Redesigning a Minibinder for a DUF4242 Domain-Containing Protein

The target is a DUF4242 domain-containing protein from an unclassified member of the Chloroflexota.

Target sequence: MPSFLAETYLARPGKARLRSAQRARGAAKKLAEHGTRIRFVRSIYVPNDEICFLVFDAISADAVEDACARAGIRFERVVEAVESPLPTSRTVPTFRHNSPVGERRRR

Starting binder sequence: NELVEEIYKEAEPHLDEMKKIIDKEKIDIIDIAAVVEGPDGKPYIIDVLVYPRDGKYRLRVVMNELDEEEKKEYLSQ

Structure prediction before any mutation:
Amino acid sequence: MPSFLAETYLARPGKARLRSAQRARGAAKKLAEHGTRIRFVRSIYVPNDEICFLVFDAISADAVEDACARAGIRFERVVEAVESPLPTSRTVPTFRHNSPVGERRRR
Amino acid sequence: NELVEEIYKEAEPHLDEMKKIIDKEKIDIIDIAAVVEGPDGKPYIIDVLVYPRDGKYRLRVVMNELDEEEKKEYLSQ
Repeated sequence: MPSFLAETYLARPGKARLRSAQRARGAAKKLAEHGTRIRFVRSIYVPNDEICFLVFDAISADAVEDACARAGIRFERVVEAVESPLPTSRTVPTFRHNSPVGERRRR
Repeated sequence: NELVEEIYKEAEPHLDEMKKIIDKEKIDIIDIAAVVEGPDGKPYIIDVLVYPRDGKYRLRVVMNELDEEEKKEYLSQ
């Protein structure tokens, strides 16, 4: 299932970031219960640009937009993440738990 | 953060190559992620991101602690 990022603005992080992630997860779960192939994965906060990316695995960008609309989350855009083969020689020094996220690169 | 800065410096010389991949494959965002243990012993995810902002591509390296719901889903999956 393809991966998507919903780009949202979050000027003041902290609890607001967590509440947005909780709403996105709930909306995706509800859509999945009604047959839409979608799952909320995690949020990525980028403080320097005041951006919060909401990561979904979904059948389409439309499903992601629907989840955001249900969650009351305004987004600038929804984009497909791409796995990058490069640079694979640049490794993170330590892994405590290496899940599928640690082996996946998004496009 | 020392780890974030180190990873940024290692990735920065490759930015032009990553831009070529984005243009060639007609994609919008590169995200390379790995789970790491922070100095506090807690799980974090580091993301190396390349994405468009203000008419240019930006390289960002960020480190985020998993919240409780993310730990349940992410670490149990």

The structures and the binding outcomes described here are all computed by structure prediction; none has been measured in a laboratory.

1. The first mutant carries three edits to the starting design: E37I in strand 1, and Y51D and R53L in strand 2. Binder Glu37 forms a salt bridge with the target's Arg96. Tyr51 hydrogen-bonds to the target's Asp49 and packs against Ile51 and Phe53. Arg53 lies on Tyr9 and Ile51, and its side chain hydrogen-bonds to the backbone of Asp49. Predicted binding is far weaker, and the starting design stays the best so far. The model finds no reliable placement for the mutant, so no new contacts can be read. One likely factor is charge: Y51D sets an acid near the acidic Asp49 while R53L removes a base. The three edits cannot be separated.

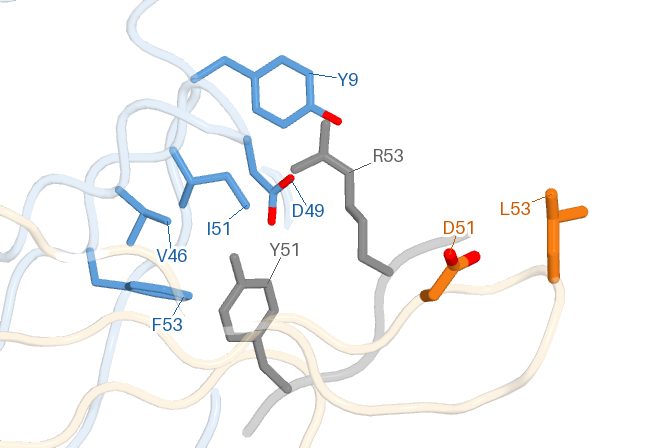
Close-up of Y51D and R53L laid onto the earlier design's pose, with the old side chains gray, the new ones orange, and the target's Asp49, Ile51, Phe53 and neighbours blue. The close-ups each come from a single predicted structure, whose polar contacts are dashed; the discussion ignores those that don't recur across predictions.

2. The next mutant makes a single edit, I29N, at the start of strand 1. Binder Ile29 packs against the target's Phe53 and Val79, and its backbone pairs with that of Val82. The predicted affinity decreases sharply, so the edit is dropped. Again the model cannot settle on a trustworthy pose. Asparagine is polar, and it probably suits the greasy surface of Phe53 and Val79 poorly.

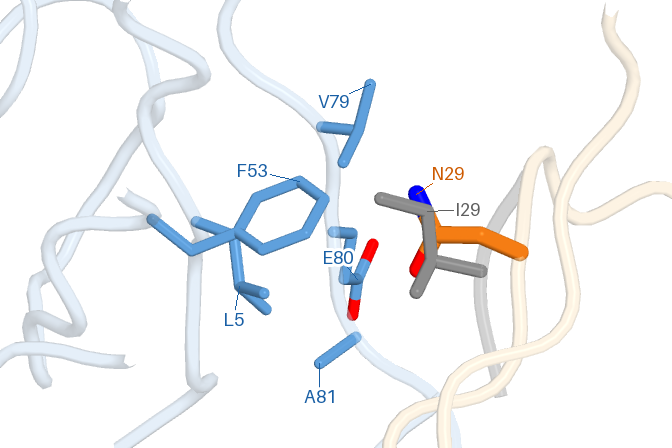
Close-up of I29N laid onto the earlier design's pose, with the target's Leu5, Phe53, Val79, Glu80 and Ala81.

3. Here the edits are V36I in strand 1 and E70D in helix 3. Val36 has no steady contact with the target. Glu70 packs on the target's Arg42, and its side chain hydrogen-bonds to the backbone of Ser43. The modelled interaction gets weaker, and the starting design is kept. Ile36 still touches nothing steadily, while Asp70 gives up both old contacts for a salt bridge with the target's Arg25. The pose shifts too, and binder Tyr74 loses its packing on Ser99. Aspartate is shorter than glutamate, which may be why the old contacts are lost, though V36I cannot be fully excluded as a contributor.

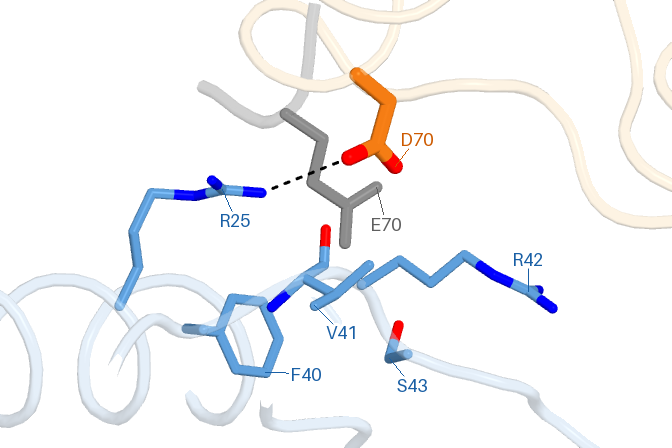
Close-up of E70D, with the target's Arg25, Phe40, Val41, Arg42 and Ser43.

4. Two edits are tried together: E25T in helix 2 and I46M in strand 2. Glu25 only grazes the target's Arg107, and Ile46 makes no steady contact. Predicted binding is essentially unchanged, and the mutant is not carried forward. Neither Thr25 nor Met46 gains a steady contact. The pose moves somewhat, and Tyr74 again comes away from Ser99. With so little at stake at either position, a flat result is unsurprising.

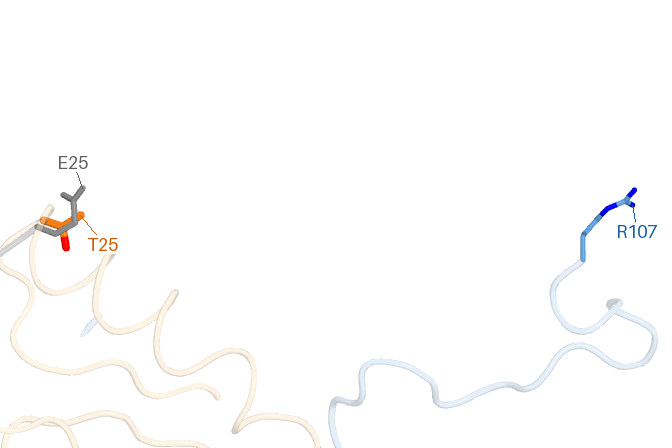
Close-up of E25T, with the target's Arg107.

5. This mutant combines D28S, in the loop before strand 1, with E73K in helix 3. Asp28 packs on the target's Val79, and Glu73 forms salt bridges with Arg25 and Arg39. The predicted affinity stays about level, so the best design so far does not change. Ser28 keeps the contact with Val79, but Lys73 merely skims Val41. In the shifted pose, binder Asp31 comes close to the target's Glu83, which has the same charge, Val48 reaches Phe95, and Tyr74 loses Ser99. The contacts do not explain why losing two salt bridges costs so little here.

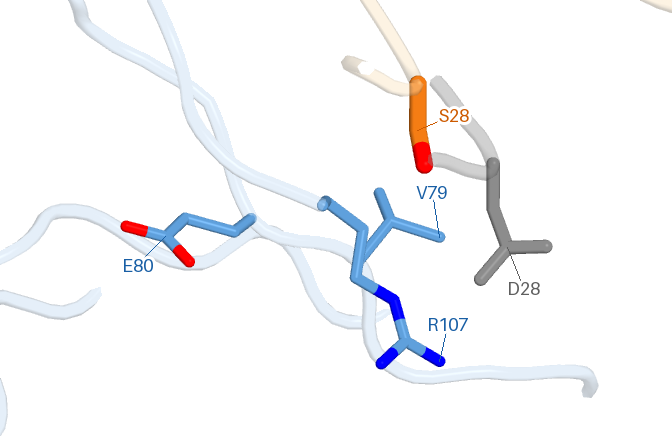
Close-up of D28S, with the target's Val79, Glu80 and Arg107.

6. Three edits fall along strand 1: I29M, I32F and A34G. Ile29 packs on the target's Phe53 and Val79 and pairs by backbone with Val82. Ile32 packs on Ser84, and Ala34 lies only at the fringe of Val92 and Gly102. Predicted binding is stronger, and all three edits are carried forward in a new best design. Met29 now packs on Leu5, Phe53, Val79 and Ala81, with backbone hydrogen bonds to Glu80 and Val82. Phe32 adds Leu86 to its contact with Ser84, while Gly34 makes only faint contact. Asp28 and Asp31 gain backbone pairing with Glu80 and Val82, although Arg53 loses its hydrogen bond to the backbone of Asp49. The larger hydrophobic side chains plausibly cover more of the target's greasy surface, but the share due to each edit is unknown.

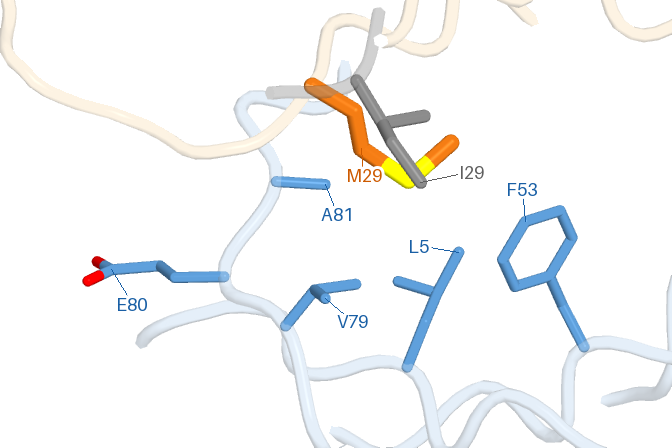
Close-up of I29M, with the target's Leu5, Phe53, Val79, Glu80 and Ala81.

7. E73K returns, this time alone and in the new best design. There, Glu73 forms a salt bridge with the target's Arg39. The modelled interaction gets weaker, and Glu73 is kept. Lys73 packs on Val41 and Arg96 but sits near Arg39 and Arg96, both of its own charge. Elsewhere, binder Arg58 loses its packing on Asp49. Repulsion between like charges is the likely reason, although the same edit, paired with D28S in the starting design, left the prediction level. Its cost seems to depend on the surroundings.

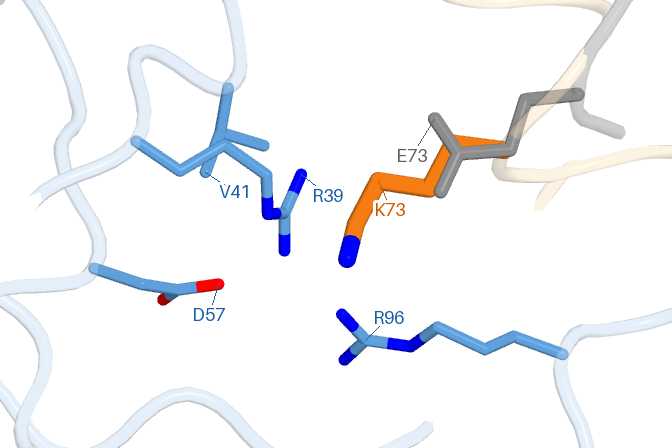
Close-up of E73K, with the target's Arg39, Val41, Asp57 and Arg96.

8. The edits are L3F in helix 1, A33G in strand 1 and D47E in strand 2. Leu3 barely reaches the target's Arg90. Ala33 pairs by backbone with Ser84 and Leu86, and Asp47 forms a salt bridge with Arg42 and packs on Ile44. The predicted affinity falls a long way, and the mutant is rejected. Glu47 keeps both of Asp47's contacts, but Phe3 and Gly33 have no steady ones. Asp31 loses its backbone pairing with Ser84, and Ile45 its packing on Arg42, while Tyr74 gains a hydrogen bond to Arg42. Glycine is flexible and may loosen the strand's edge, though the trial does not isolate A33G.

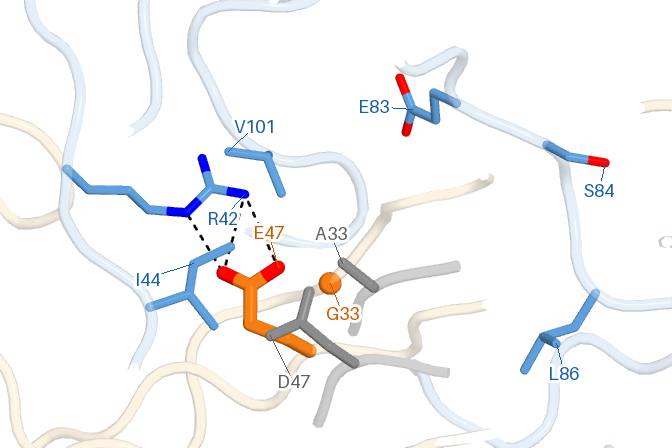
Close-up of A33G and D47E, with the target's Arg42, Ile44, Glu83, Ser84, Leu86 and Val101.

9. L3G in helix 1 is combined with D47L in strand 2. As before, Leu3 only brushes the target's Arg90, while Asp47 holds a salt bridge with Arg42 and packs on Ile44. Predicted binding is weaker, and neither edit is retained. Leu47 still packs on Ile44 but cannot form the salt bridge, and Gly3 has no steady contact. The backbone pairing around Asp28 and Ile30 changes, and Met29 loses Leu5 and Phe53. Losing the negative charge beside Arg42 is a plausible cause, with L3G as a possible contributor.

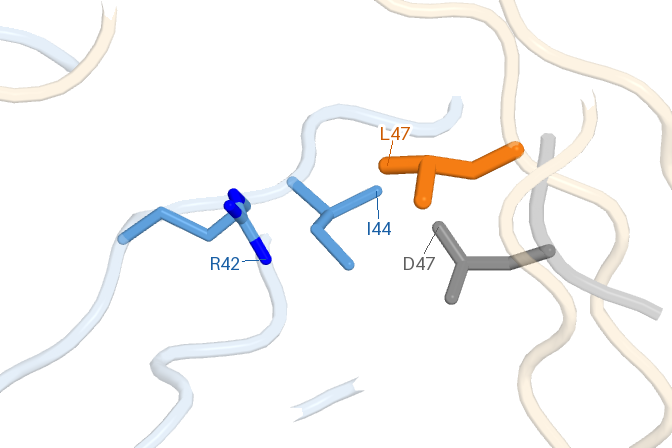
Close-up of D47L, with the target's Arg42 and Ile44.

10. A single edit, V62T, falls in strand 3, where binder Val62 packs on the target's Val46. The modelled interaction becomes much weaker, so valine stays. No dependable pose emerges for the mutant. Threonine is close to valine in size but more polar, so it is probably a poorer partner for Val46. That one contact hardly accounts for so large a drop.

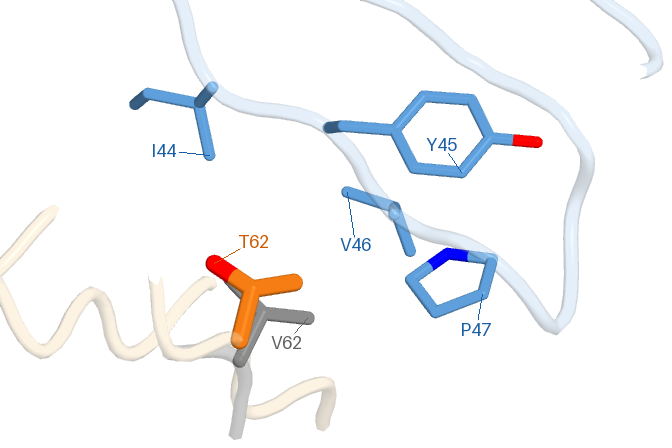
Close-up of V62T laid onto the earlier design's pose, with the target's Ile44, Tyr45, Val46 and Pro47.

11. Two basic residues are replaced: R53D in strand 2 and R60N in strand 3. Arg53 packs on the target's Ile51. Arg60 packs on Val46 and Asn48 and forms a salt bridge with Asp49. The predicted affinity decreases greatly, and both arginines remain. The model offers no pose that can be trusted. The pair of edits strips positive charge from the area around the acidic Asp49, a likely reason for the loss, but their effects are not separated.

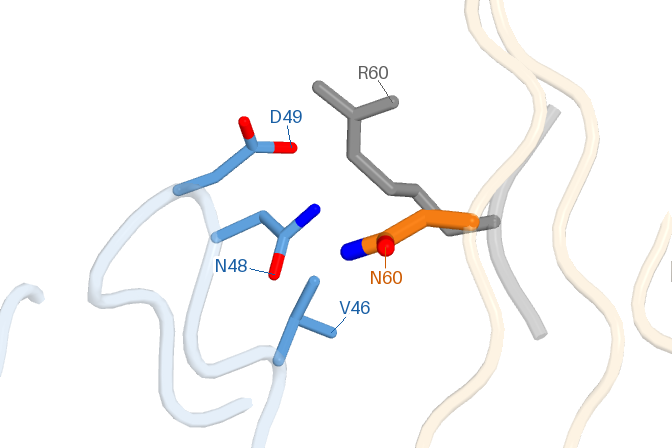
Close-up of R60N laid onto the earlier design's pose, with the target's Val46, Asn48 and Asp49.

12. The edit S76N lies in the loop at the binder's C-terminal end, where Ser76 has no steady contact with the target. Predicted binding is about the same, and the best design so far stands. Asn76 finds no steady contact either, which fits a position away from the interface.

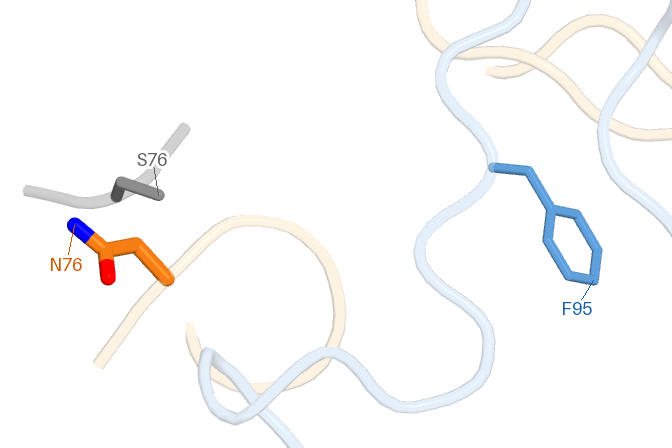
Close-up of S76N, with the target's Phe95.

13. In helix 1, E10Q replaces a glutamate that forms a salt bridge with the target's Arg90. The modelled interaction gets far weaker, and Glu10 is retained. No firm pose is found. Glutamine is nearly the same size but uncharged, so the lost attraction to Arg90 may contribute, though a single salt bridge seems too little to explain the whole effect.

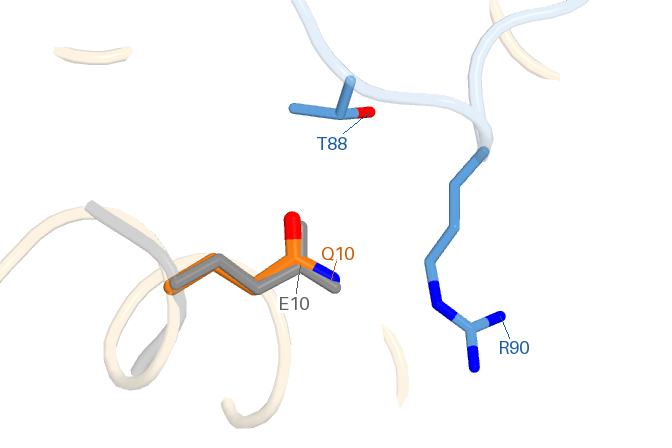
Close-up of E10Q laid onto the earlier design's pose, with the target's Thr88 and Arg90.

14. This mutant has M29K in strand 1, Y51R in strand 2 and Y74L in helix 3. Met29 packs on the target's Leu5, Phe53, Val79 and Ala81 and pairs by backbone with Glu80 and Val82. Tyr51 hydrogen-bonds to Asp49 and packs on Phe53, while Tyr74 scarcely meets Val41 and Arg42. Predicted binding is much weaker, and none of the edits is kept. The mutant has no credible pose to inspect. A charged lysine is probably a poor fit among the hydrophobic residues around position 29, but any of the three edits may share the blame.

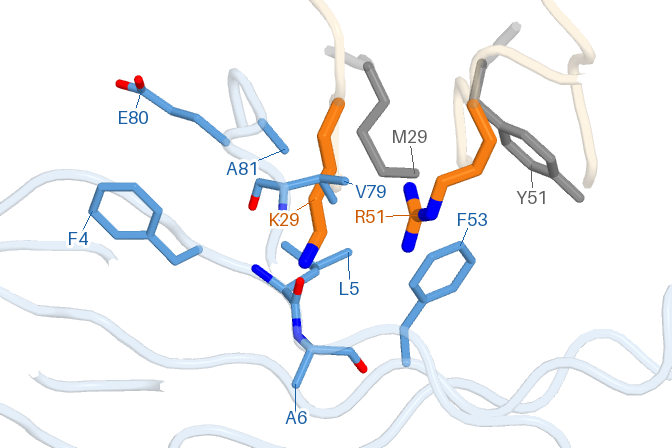
Close-up of M29K and Y51R laid onto the earlier design's pose, with the target's Leu5, Phe53, Val79, Ala81 and neighbours.

15. Both edits are in strand 2: I45M and Y51E. Ile45 packs on the target's Arg42, and Tyr51 hydrogen-bonds to Asp49 and packs on Phe53. The predicted affinity drops heavily, and the parent design is kept. Once more, the prediction gives no secure placement. Glu51 would bring a negative charge toward Asp49 and give up an aromatic ring beside Phe53, a likely source of trouble, although I45M is not ruled out.

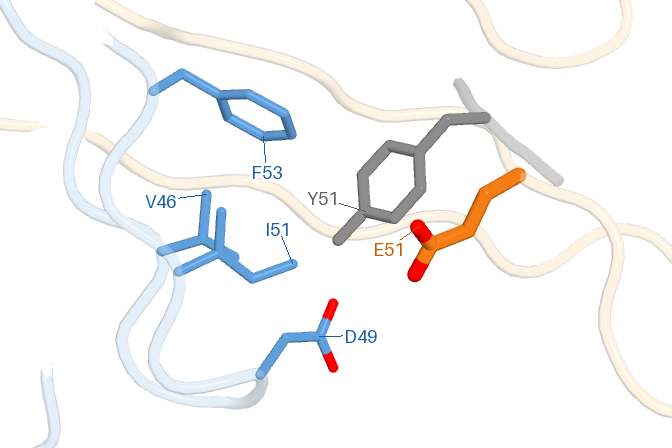
Close-up of Y51E laid onto the earlier design's pose, with the target's Val46, Asp49, Ile51 and Phe53.

16. D31I is a lone edit in the middle of strand 1. Asp31 forms a salt bridge with the target's Arg42 and pairs by backbone with Val82 and Ser84, but it also packs against Glu83, which has the same charge. The modelled interaction gets stronger, and D31I joins the best design so far. Ile31 keeps the backbone pairing and packs on Leu5, Ala81 and Glu83. The salt bridge is gone, Met29 loses Val79, and Val48 loses Leu86. The gain plausibly comes from replacing a repelled charge with a hydrophobic side chain that suits Leu5 and Ala81.

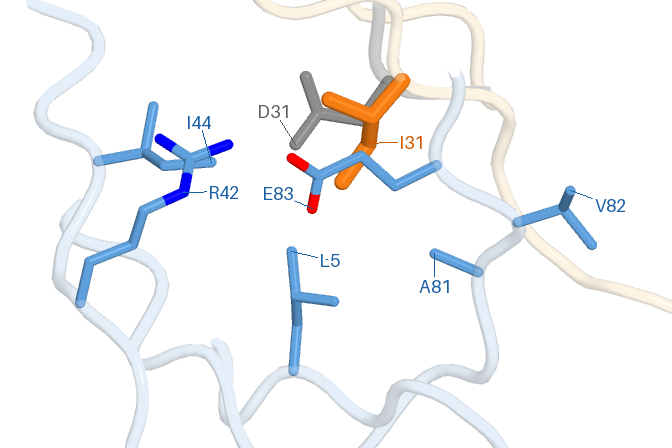
Close-up of D31I, with the target's Leu5, Arg42, Ile44, Ala81, Val82 and Glu83.

17. The edits L15Y, in helix 2, and S76G, in the C-terminal loop, both replace residues without steady target contacts. Predicted binding is stronger, and both edits are carried forward. Yet neither Tyr15 nor Gly76 touches the target steadily. Elsewhere, Arg53 regains packing on Ile51, while Glu10 loses its salt bridge with Arg90 and Leu49 its packing on Phe53. These contacts do not explain the improvement, and it cannot be assigned to either edit.

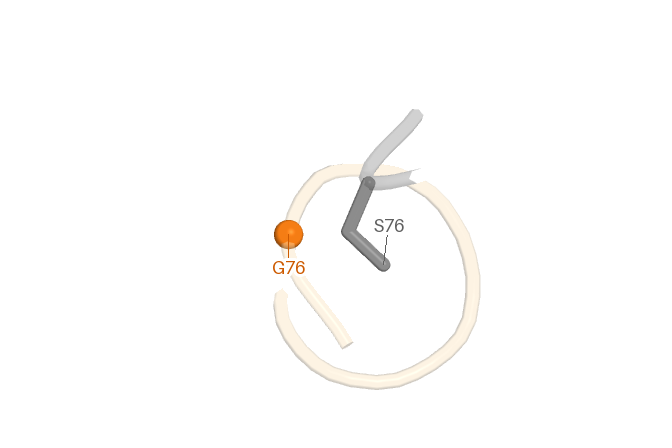
Close-up of S76G, where no target residue is close enough to be drawn.

18. D28Y places an aromatic residue in the loop before strand 1. Asp28 packs on the target's Val79, pairs by backbone with Glu80, and uses its side chain for another hydrogen bond to Glu80's backbone. The predicted affinity decreases strongly, and aspartate is kept. Tyr28 keeps the backbone pairing and Val79, packs on Arg77, and hydrogen-bonds to Glu7 and Arg77. In exchange, the side-chain bond to Glu80's backbone disappears, Ile27 loses Glu80, and Arg53 loses a salt bridge with Glu7. The bulky ring may disturb its neighbours, but the contacts do not fully explain so large a loss.

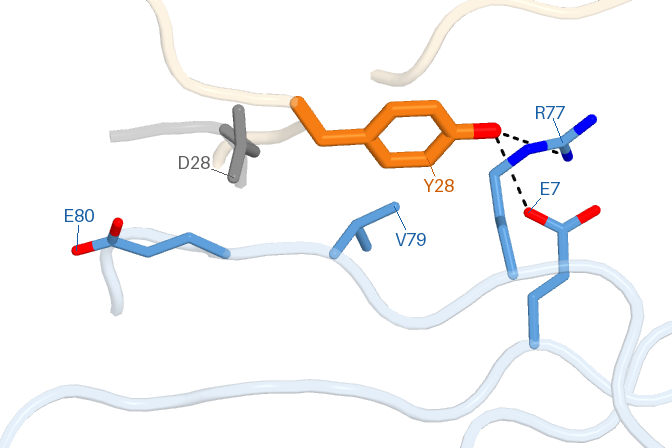
Close-up of D28Y, with the target's Glu7, Arg77, Val79 and Glu80.

19. The edits are D28E in the loop before strand 1, and E69Y and E73V in helix 3. Asp28 has the contacts just described, Glu69 packs on the target's Arg25, and Glu73 forms a salt bridge with Arg39. The modelled interaction gets weaker, and the mutant is set aside. Glu28 preserves all of Asp28's contacts. Tyr69 still packs on Arg25 and adds a hydrogen bond to the backbone of Phe40, but Val73 packs on Arg96 without the salt bridge to Arg39. The missing charge at position 73 is the likeliest cause visible in the contacts, though the edits are not separated.

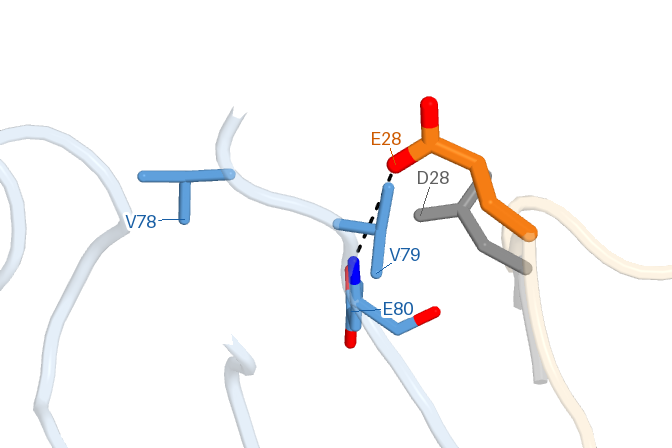
Close-up of D28E, with the target's Val78, Val79 and Glu80.

The overall best is therefore the mutant from trial 17, which carries I29M, D31I, I32F, A34G, L15Y and S76G. Its predicted affinity is far higher than that of the starting design, and its modelled interface is confident.

Final binder sequence: NELVEEIYKEAEPHYDEMKKIIDKEKIDMIIFAGVVEGPDGKPYIIDVLVYPRDGKYRLRVVMNELDEEEKKEYLGQ

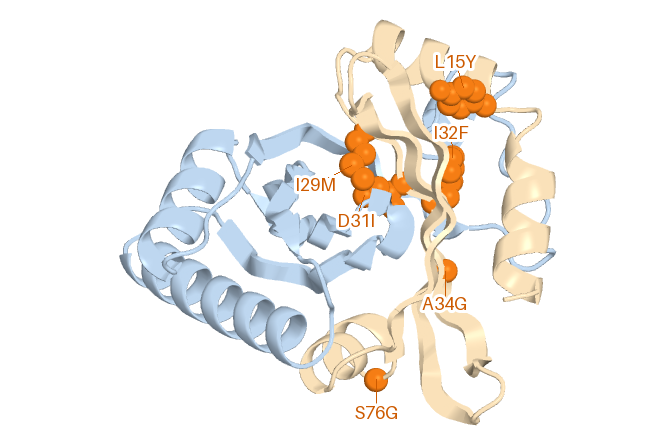
The whole final complex, with the target pale blue, the binder pale orange, and the side chains that differ from the start shown as orange spheres.

What this target wants from a binder

The predictions favor a binder whose first strand pairs by backbone with the target's Glu80 to Leu86 stretch and turns hydrophobic side chains toward it. Position 29 needs a greasy residue: methionine serves in the final design, asparagine alone is heavily penalised, and lysine fails in company. Position 31 favors isoleucine over aspartate, because Glu83 is close by. Phenylalanine at 32 comes with an improvement, but only alongside other edits. At 28, aspartate is the safest choice; tyrosine is strongly disfavored, while serine and glutamate were tested only in combinations.

Around the target's Asp49, the final design uses Tyr51, Arg58 and Arg60. Every replacement of Tyr51 tried, whether acidic or basic, accompanies a large predicted loss, always with other edits present. Keeping arginine at 53 and 60 is likewise prudent rather than proven. Val62, beside the target's Val46, should stay hydrophobic.

Against the target's arginines, acids are the natural choice: Asp47 and Glu70 near Arg42, and Glu73 near Arg39. Lysine at 73 is disfavored in the improved design, though it was tolerated in one earlier combination. Glu10 is worth keeping, even though its salt bridge with Arg90 is absent from the final model.

Above all, avoid polar or charged side chains against the greasy patch around Leu5, Phe53 and Ala81, acids beside Asp49 or Glu83, and bases beside Arg39. Count contacts with caution as well: Tyr28 gains several and still fares badly, while the edits at 15 and 76 touch nothing steadily and accompany a gain.